# Designing an Antibody Fv Against the Molybdopterin Synthase Sulfur Carrier Subunit

The target is the molybdopterin synthase sulfur carrier subunit, a small protein that carries sulfur on its C-terminal glycine for molybdenum cofactor synthesis. The site poses a mixed chemical problem. Its greasy part is built from phenylalanine, leucine, proline and alanine, and invites apolar side chains. Around this lie several arginines and a few aspartates, which ask for charges of the right sign, while glycine-rich stretches expose backbone that can hydrogen bond. A binder must satisfy all three kinds of surface at once.

The binder is an antibody Fv, made of a VH and a VL chain. Structures and outcomes alike are computed: each verdict condenses how a structure prediction model sees the interface, and none comes from a laboratory. Residues are numbered sequentially along each chain, not by an antibody scheme.

Target sequence: MVTVRYFAGARDAAGTETESVDATTAGELHAALVARHPALADVLPRCSLLVGGIRASTDATPIGTDETVDVLPPFAGG

Starting design, the first baseline: VH: EVQLVESGGGLVQPGGSLRLSCAASGFTGDFYIDHWVRQAPGKGLEWVAGIFTYEGDTYYADSVKGRFTISADTSKNTAYLQMNSLRAEDTAVYYCARTDLRITTGMQYWGQGTLVTVSS VL: DIQMTQSPSSLSASVGDRVTITCRASQDILKFLAWYQQKPGKAPKLLISWADELQSGVPSRFSGSGSGTDFTLTISSLQPEDFATYYCQQIWDRSLTFGQGTKVEIK

Computed backbone of the complex, before any changes:
């Protein structure tokens, strides 16, 4: 299980601050979050994901068990 | 309880340089964006630069790109704007502002402003 | 950059009036829009984020609406302290563009 934390406008789009999700890569997580929260479909591609505090650079970026992933809104991620 | 305080404004000739400081106090989080926003006399607000201090990412308006540099010293809770190659159109009140990403994407906290005048 | 166009540039109104200010983005920004109030000689104050989310301590007579490209700030019953200049701002991309402002004046 991965702990996901949503920030600012990403939190508003998801409708929750945090949740637990099964995923082993950034790409899997992306798909799972959009499936759970359709409002994220347009927002999430512009967001940054920080896996354990480090920006995920590709969909293949691995996510360990019990990691925290931070979803930053388009402005904050760069 | 929280506060932002700008300093370093003043009169400078065209082509000159100034460094602005924004001292933050009373803040306890770690996911902030620090901004500089300016307002020329009688004009509207113009965003100038921002820094996401957690990663050090910096962003600039096209009008200042290459001339201004935003930076931060997190150990001092202070952001800086180094302004080089100043022009008359840079004359403005400069505000620092802070976004707490845990709360909102908007600029929730503002300083009082510091005046920069670029004049021969 | 995303351009933000406010209408009107200024308006005159009386205490108790309903005031509506509009803001149009040059592209879809979803709900990534904020509204600010500024009084002469003072720093701006954030009123609304996420197009319609009131900031703590902001009176309930203020409300926001819209998504996509068209947004509205409404003051349901104008009070003497509401005479100010209002700015919208897109908070979608890194250019963080403000609208030109709308000055609300006493009639």
């Amino acid at each position: 299980m991965v702990t996901v934390r949503y920030f600012a406008g990403a939190r508003d789009a998801a409708g929750t601050e945090t949740e637990s999700v099964d995923a082993t890569t950034a790409g899997e997580l992306h798909a799972a979050l959009v499936a759970r929260h359709p409002a994220l479909a347009d927002v999430l591609p512009r967001c940054s994901l920080l896996v354990g505090g480090i920006r995920a650079s590709t969909d293949a970026t691995p996510i360990g068990t019990d990691e925290t992933v931070d979803v930053l809104p388009p402005f904050a991620g760069g | 309880e929280v506060q932002l305080v700008e300093s370093g404004g003043g009169l400078v000739q065209p082509g000159g340089s100034l460094r602005l400081s924004c001292a933050a106090s009373g803040f306890t989080g770690d996911f902030y964006i620090d901004h500089w926003v300016r307002q020329a006399p009688g004009k509207g607000l113009e965003w100038v630069a921002g820094i996401f201090t957690y990663e050090g990412d910096t962003y600039y308006a096209d009008s200042v790109k290459g001339r201004f540099t935003i930076s931060a010293d997190t150990s001092k809770n202070t952001a800086y704007l180094q302004m080089n190659s100043l022009r008359a159109e840079d004359t403005a009140v400069y505000y620092c502002a802070r976004t707490d990403l845990r709360i909102t994407t908007g600029m929730q906290y503002w300083g009082q402003g510091t005046l920069v005048t670029v004049s021969s | 950059d995303i351009q933000m166009t406010q209408s009107p540039s200024s308006l005159s109104a009386s205490v108790g009036d309903r005031v509506t200010i509009t803001c149009r983005a040059s592209q879809d920004i979803l709900k990534f829009l904020a509204w600010y109030q500024q009084k002469p000689g003072k720093a701006p104050k954030l009123l609304i984020s996420w197009a319609d989310e009131l900031q703590s301590g902001v009176p309930s007579r203020f409300s926001g609406s819209g998504s996509g490209t068209d947004f509205t700030l409404t003051i349901s019953s104008l009070q003497p302290e509401d005479f100010a200049t209002y700015y919208c701002q897109q908070i979608w991309d890194r250019s963080l563009t403000f609208g030109q402002g709308t000055k609300v004046e006493i009639k």

## 1. VH Phe31→Asn

This substitution in CDR-H1 replaced an aromatic side chain with a small polar one. The variant ranked far worse than the baseline, which stayed unchanged. Phe31 had rested against the target's Phe7, Asp70 and Leu72. The model gave no reliable placement for the variant, so the contacts of Asn31 cannot be read. A likely reason is that asparagine is too small and too polar to replace a phenyl ring on this largely apolar patch.

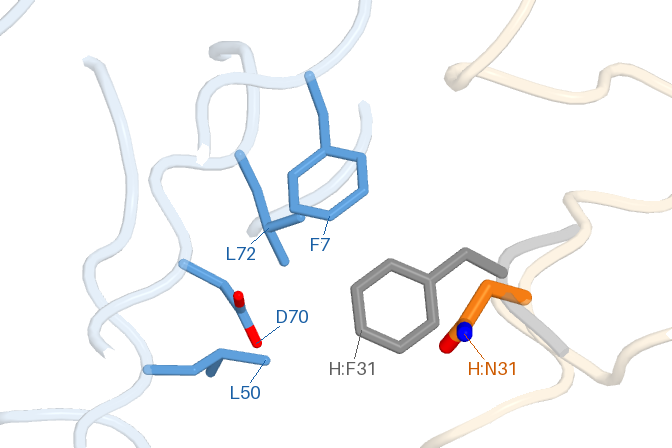
Close-up of VH Phe31→Asn, laid onto the earlier design's pose, with the old side chain in gray, the new one in orange and target residues Phe7, Leu50, Asp70 and Leu72 in blue. Throughout, dashed lines are the polar contacts of just the one model drawn; the text counts only contacts that most of the models share.

## 2. VH Tyr32→Asn with VL Leu30→Ile

One substitution fell in CDR-H1 and the other in CDR-L1. Together they scored above the baseline, and the double variant became the new baseline. VH residue 32 had no steady contact with the target either before or after. VL Leu30 had touched the target's Asp42 and Val43, whereas Ile30 kept only Asp42. The contacts therefore do not explain the gain, and the trial cannot say which substitution earned it.

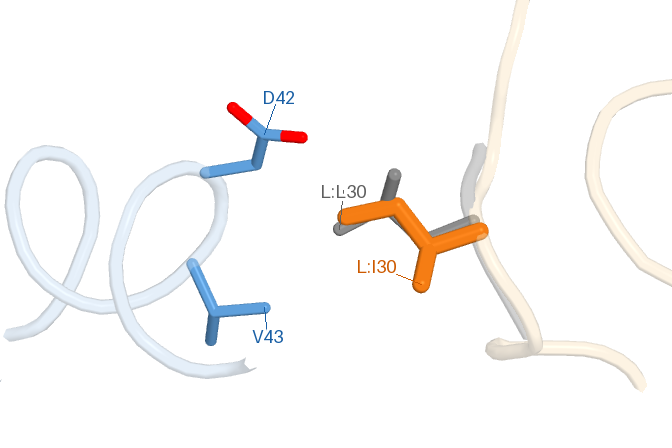
Close-up of VL Leu30→Ile, with target residues Asp42 and Val43.

## 3. VH Thr105→Met

Here a small polar residue in CDR-H3 gave way to a longer, apolar one. The variant ranked about level with the baseline, which was kept. Thr105 had sat against the target's Ala8 and Phe75, and its side chain had hydrogen bonded to the backbone of Gly9. Met105 gave up that bond and lay against Ala8 and Pro73. Elsewhere, VH Tyr54 gained a hydrogen bond to the backbone of Gly53, while VH Leu101 lost its contact with Ala76. Methionine's extra apolar surface may have offset the lost polar contact.

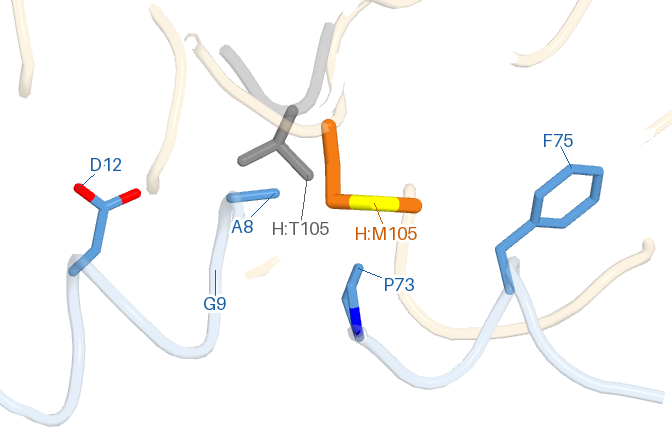
Close-up of VH Thr105→Met, with target residues Ala8, Gly9, Asp12, Pro73 and Phe75.

## 4. VH Glu55→Ala with VL Ile30→His

The first substitution removed an acidic side chain from CDR-H2, and the second put a polar ring into CDR-L1. Predicted binding was essentially unchanged, so the baseline stood. Glu55 had formed a salt bridge with the target's Arg55, and Ala55 made only slight contact there. His30 stayed against Asp42, as Ile30 had. VH Tyr54 gained contact with Gly53 and VL Trp92 with Val43, while VH Leu101 lost Phe75. The loss of a salt bridge may have been cushioned by VH Asp57, which also paired with Arg55 in the starting design. Because the two substitutions came together, one could also have masked the other.

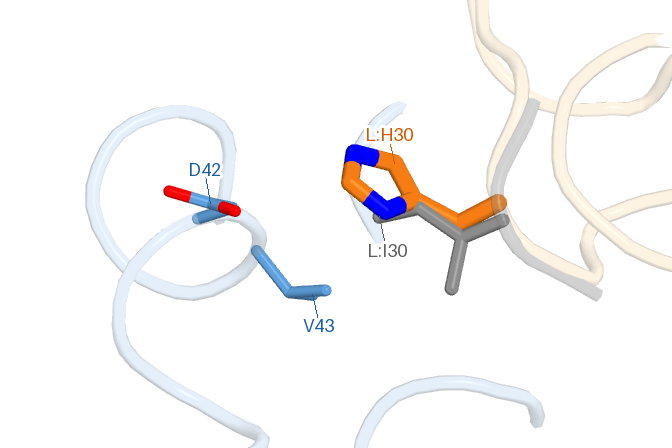
Close-up of VL Ile30→His, with target residues Asp42 and Val43.

## 5. VL Trp92→Asp

In CDR-L3, a large aromatic residue was exchanged for a small acid. By the score, the variant was neither superior nor inferior to the baseline, which was retained. Trp92 had covered the target's Arg46 and Pro74 and shared a backbone-to-backbone hydrogen bond with Phe75. Asp92 kept Arg46, now with a salt bridge, but the other two contacts were gone. Smaller shifts went both ways: VH Tyr54 bonded to the backbone of Gly53 and VL Ile30 reached Val43, but VH Leu101 lost Ala76 and VL Phe32 lost Gly9. VH Thr105 traded Phe75 for Pro73. The new charge pairing probably compensated for the lost aromatic surface.

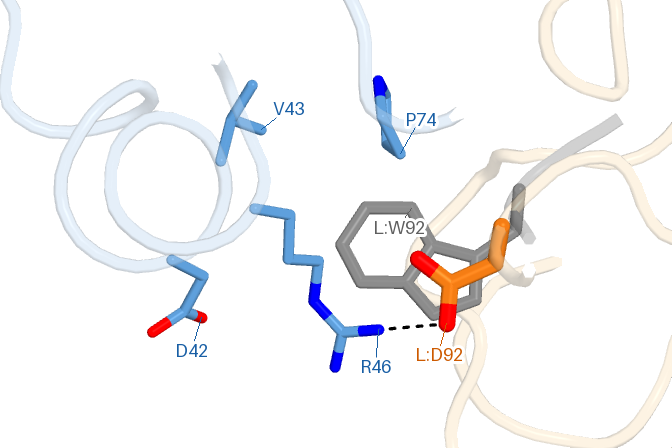
Close-up of VL Trp92→Asp, with target residues Asp42, Val43, Arg46 and Pro74.

## 6. VH Phe52→Glu with VL Ile91→Tyr

This trial placed an acid in CDR-H2 and a larger aromatic residue in CDR-L3. The pair was a far poorer predicted binder, and the baseline did not move. Phe52 had lain against the target's Leu72, but Glu52 held no steady contact. Tyr91 brushed Pro74, Phe75, Ala76 and Gly77, where Ile91 had only grazed Phe75. VH Leu101 also lost Phe75 and Ala76, and VH Ile33 lost Ala76, despite new contacts from VH His35, VH Glu55 and VL Arg94. A charged side chain is a poor match for leucine, which may explain part of the loss, though the pair was not separated.

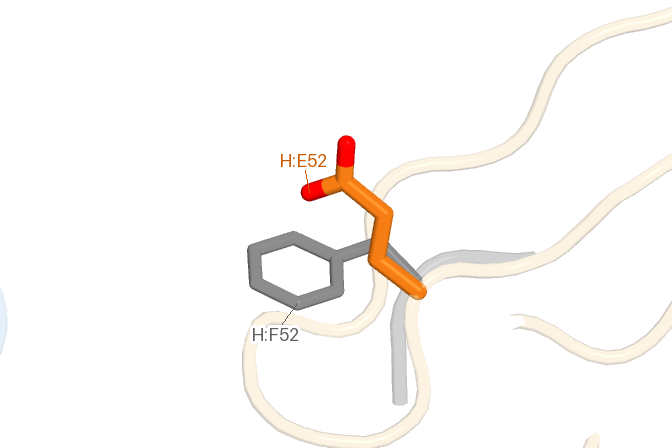
Close-up of VH Phe52→Glu, with the old binder laid onto the new pose and no target residue close enough to be drawn.

## 7. VH Leu101→Tyr with VL Trp92→Tyr

Both substitutions introduced tyrosine, one in CDR-H3 and one in CDR-L3. Predicted binding was far weaker, and the baseline was kept. Leu101 had touched the target's Phe7, Phe75 and Ala76 and shared a backbone-to-backbone hydrogen bond with Ala8. Trp92 had its contacts with Arg46, Pro74 and the backbone of Phe75. The variant had no dependable pose, so neither new tyrosine can be assessed. Tyrosine is bulkier and more polar than leucine, which may have counted against it at 101, but the trial does not isolate that change.

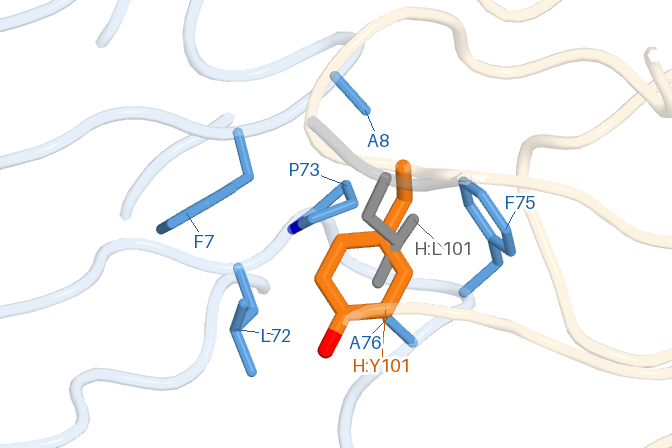
Close-up of VH Leu101→Tyr, laid onto the earlier design's pose, with target residues Phe7, Ala8, Leu72, Pro73, Phe75 and Ala76.

## 8. VL Ser95→Pro

This was a single substitution in CDR-L3. It ranked better than the baseline and was carried forward as the new one. Neither Ser95 nor Pro95 made steady contact with the target, so any benefit was indirect. VH His35 and Trp47 gained contact with the target's Phe75, and VH Tyr54 bonded to the backbone of Gly53. Against that, VH Leu101 lost Phe75 and Ala76, and VH Thr105 lost Phe75. These mixed changes do not clearly account for the improvement.

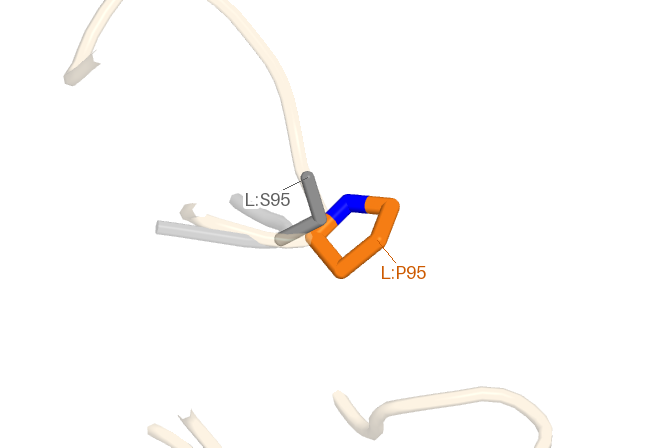
Close-up of VL Ser95→Pro, with no target residue close enough to be drawn.

## 9. VH Arg102→Gly with VH Thr105→Asp

Both substitutions were in CDR-H3: one removed a long basic side chain, and the other introduced an acid. The double variant was superior by the score and became the new baseline. Arg102 had touched the target's Phe7 but sat near the like-charged Arg5. Gly102 kept the one contact that needed no side chain, a hydrogen bond from its backbone to Arg11. Asp105 preserved the side-chain hydrogen bond to the backbone of Gly9 and added contact with Ala8 and Pro73. Relief from the repulsion near Arg5 may have helped, but the credit cannot be divided between the two.

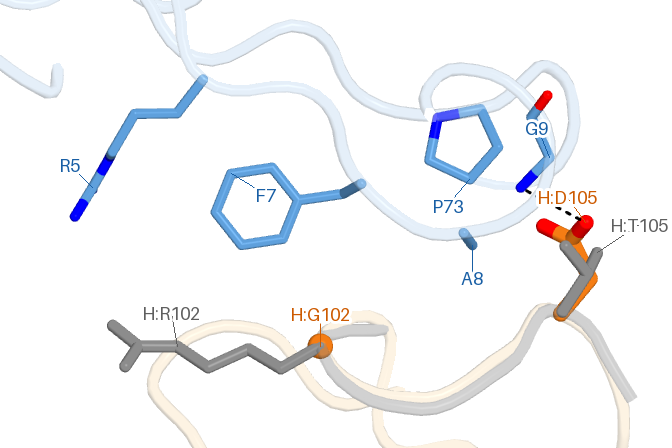
Close-up of VH Thr105→Asp and VH Arg102→Gly, with target residues Arg5, Phe7, Ala8, Gly9 and Pro73.

## 10. VH Phe52→His with VH Leu101→Arg

Two apolar residues, in CDR-H2 and CDR-H3, were replaced by more polar ones. The variant scored far below the baseline, which remained in place. Phe52 had covered the target's Leu72 and Ala76. Leu101 had lain against Pro73 while sharing its backbone hydrogen bond with Ala8. No trustworthy pose emerged for the variant, so the new contacts are unknown. Added polarity, and a positive charge at 101, would be expected to suit these apolar neighbors badly.

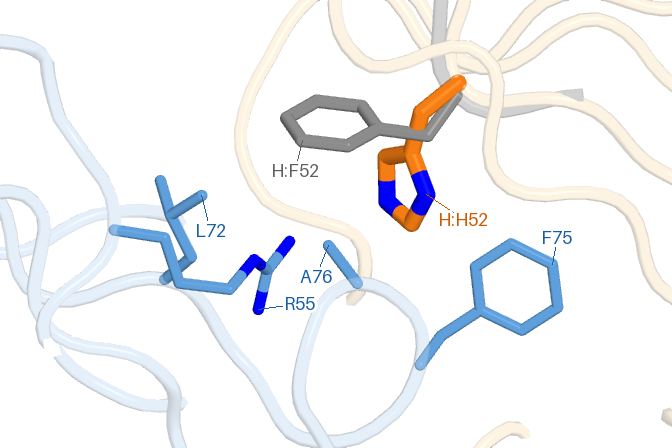
Close-up of VH Phe52→His, laid onto the earlier design's pose, with target residues Arg55, Leu72, Phe75 and Ala76.

## 11. VH Phe52→Tyr with VL Leu96→His

The CDR-H2 substitution kept the aromatic ring and added a hydroxyl group, while the CDR-L3 one swapped an apolar residue for a polar ring. Together they ranked worse than the baseline, a plain loss rather than a large one, and were not adopted. Tyr52 left the target's Leu72 and Ala76 and moved against Phe75. VL residue 96 touched Phe75 both before and after. The greater polarity of both new side chains may have been unfavorable here, but their effects cannot be told apart.

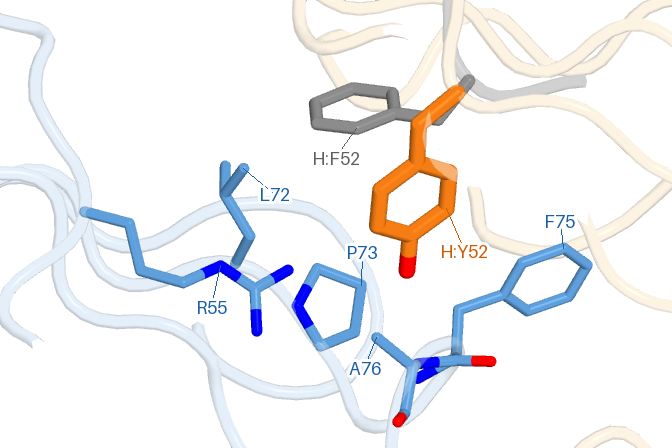
Close-up of VH Phe52→Tyr, with target residues Arg55, Leu72, Pro73, Phe75 and Ala76.

## 12. VH Tyr54→Asn with VH Thr104→Glu

The first substitution shortened a CDR-H2 side chain and removed its ring; the second added an acid to CDR-H3. The result was a far poorer predicted binder, and the baseline held. Tyr54 had covered the target's Leu50, and its side chain had hydrogen bonded to the backbone of Gly53. Asn54 had no steady contact. Residue 104 was marginal throughout, grazing Ala8 as threonine and Arg55 as glutamate. Asparagine is probably too small to do tyrosine's work, but the whole pose shifted and the pair was not separated.

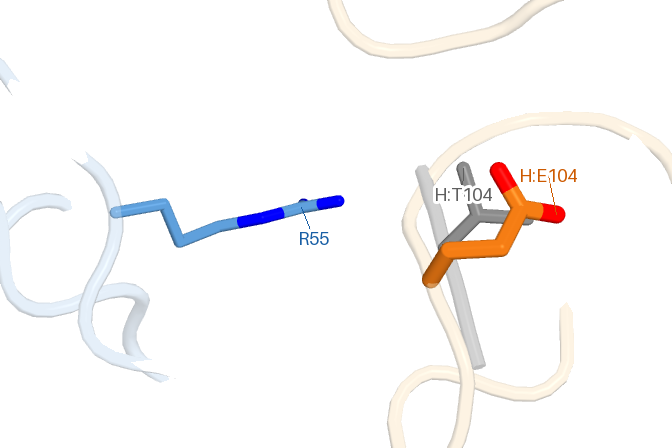
Close-up of VH Thr104→Glu, with the old binder laid onto the new pose and target residue Arg55.

## 13. VH Phe31→Trp

This substitution in CDR-H1 exchanged one aromatic side chain for a larger one. Predicted binding was far weaker than the baseline's, so Phe31 was kept. Phe31 had touched the target's Phe7, Leu50, Asp70 and Leu72, and Trp31 retained all but Asp70. VH Tyr54 also lost its hydrogen bond to the backbone of Gly53. The extra bulk may have disturbed the neighboring contacts, although these modest changes do not fully explain so large a drop.

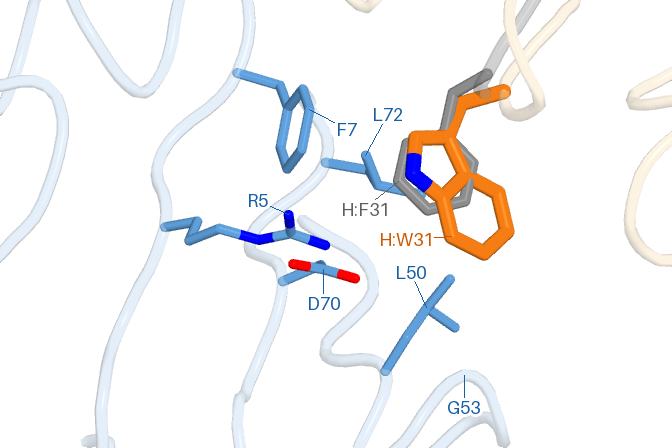
Close-up of VH Phe31→Trp, with target residues Arg5, Phe7, Leu50, Gly53, Asp70 and Leu72.

## 14. VH Phe31→Ser with VH Leu101→Phe

A small polar residue went into CDR-H1 and an aromatic one into CDR-H3. The pair ranked far worse, leaving the baseline as it was. Ser31 lost the whole Phe31 contact set and only skimmed the target's Pro45 and Arg46. Phe101 lay against Arg46 and Pro74, without Leu101's contact with Pro73 or its backbone bond to Ala8. VH Tyr54 lost both Leu50 and Gly53. Serine probably offers too little apolar surface at 31, but the contribution of Phe101 remains unresolved.

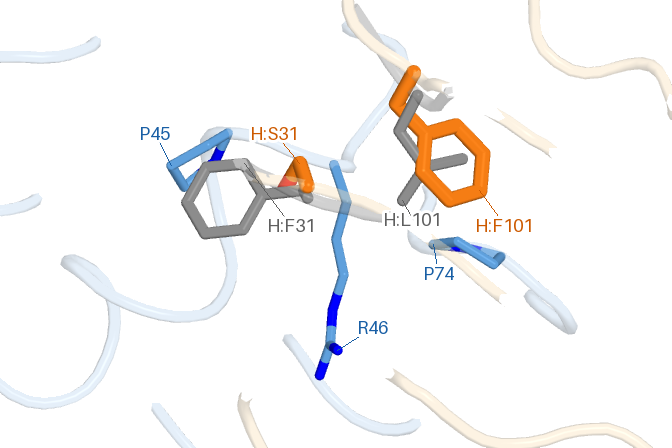
Close-up of VH Leu101→Phe and VH Phe31→Ser, with the old binder laid onto the new pose and target residues Pro45, Arg46 and Pro74.

## 15. VH Asp105→Lys

This substitution reversed the charge at a CDR-H3 position. The variant scored far below the baseline, which was left unchanged. Asp105 had touched the target's Ala8 and Pro73, with its side chain hydrogen bonded to the backbone of Gly9. Lys105 kept Pro73 and bonded instead to the backbone of Pro74. VH Leu101 lost Pro73, and VL Trp92 lost Val43. A positive charge is probably unwelcome on a surface this rich in arginine.

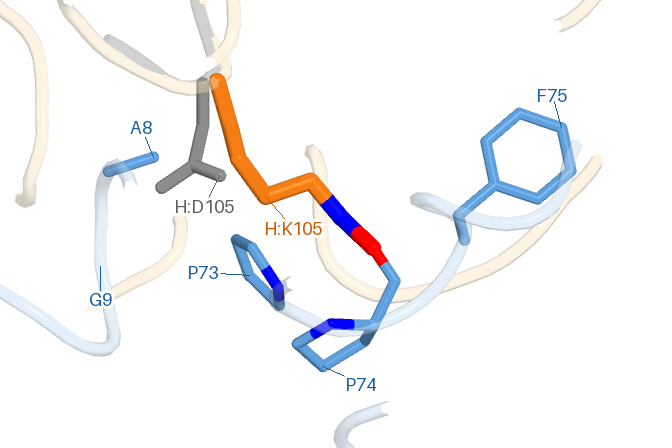
Close-up of VH Asp105→Lys, with target residues Ala8, Gly9, Pro73, Pro74 and Phe75.

## The final design

The best design overall was the baseline set in trial 9. It differed from the starting design by VH Tyr32→Asn, Arg102→Gly and Thr105→Asp, and by VL Leu30→Ile and Ser95→Pro. It ranked far better than the starting design, with a confidently predicted interface.

Final design: VH: EVQLVESGGGLVQPGGSLRLSCAASGFTGDFNIDHWVRQAPGKGLEWVAGIFTYEGDTYYADSVKGRFTISADTSKNTAYLQMNSLRAEDTAVYYCARTDLGITDGMQYWGQGTLVTVSS VL: DIQMTQSPSSLSASVGDRVTITCRASQDIIKFLAWYQQKPGKAPKLLISWADELQSGVPSRFSGSGSGTDFTLTISSLQPEDFATYYCQQIWDRPLTFGQGTKVEIK

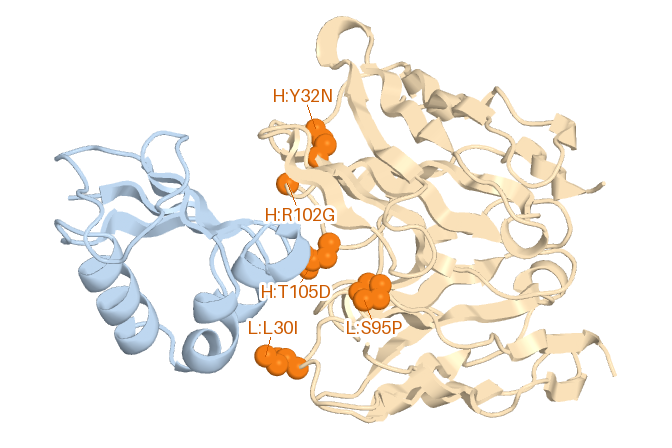
The whole final complex, with the target in pale blue, the binder in pale orange and the side chains that differ from the start as orange spheres.

## What this target wants from a binder

The predictions favored an apolar VH core. Position 31 had the clearest preference: phenylalanine beat asparagine and tryptophan in single substitutions, and serine also failed as part of a pair. At 52, phenylalanine outranked glutamate, histidine and tyrosine, and at 101, leucine outranked tyrosine, arginine and phenylalanine. Those trials were all paired, so the lessons are strong hints rather than isolated effects. Tyrosine at 54 is likewise worth keeping, on the evidence of one paired trial.

At VH 105, the predictions favored a side chain that is not positively charged. Aspartate was part of an improvement, methionine matched threonine, and lysine replacing aspartate was far worse. Glycine at 102 avoided placing a positive charge near the target's Arg5, though its benefit was never separated from that of Asp105. The acids at VH 55 and 57 suit the target's Arg55, yet losing Glu55 cost nothing visible in its paired trial.

The VL chain was more forgiving in places. Position 92 accepted tryptophan or aspartate about equally, both of which engaged Arg46, and proline at 95 helped without touching the target. Leucine at 96 seems the safer choice against Phe75, again from a paired trial. Above all, the predictions advise against putting polar or charged groups on the apolar patch, and against adding positive charge beside the arginines.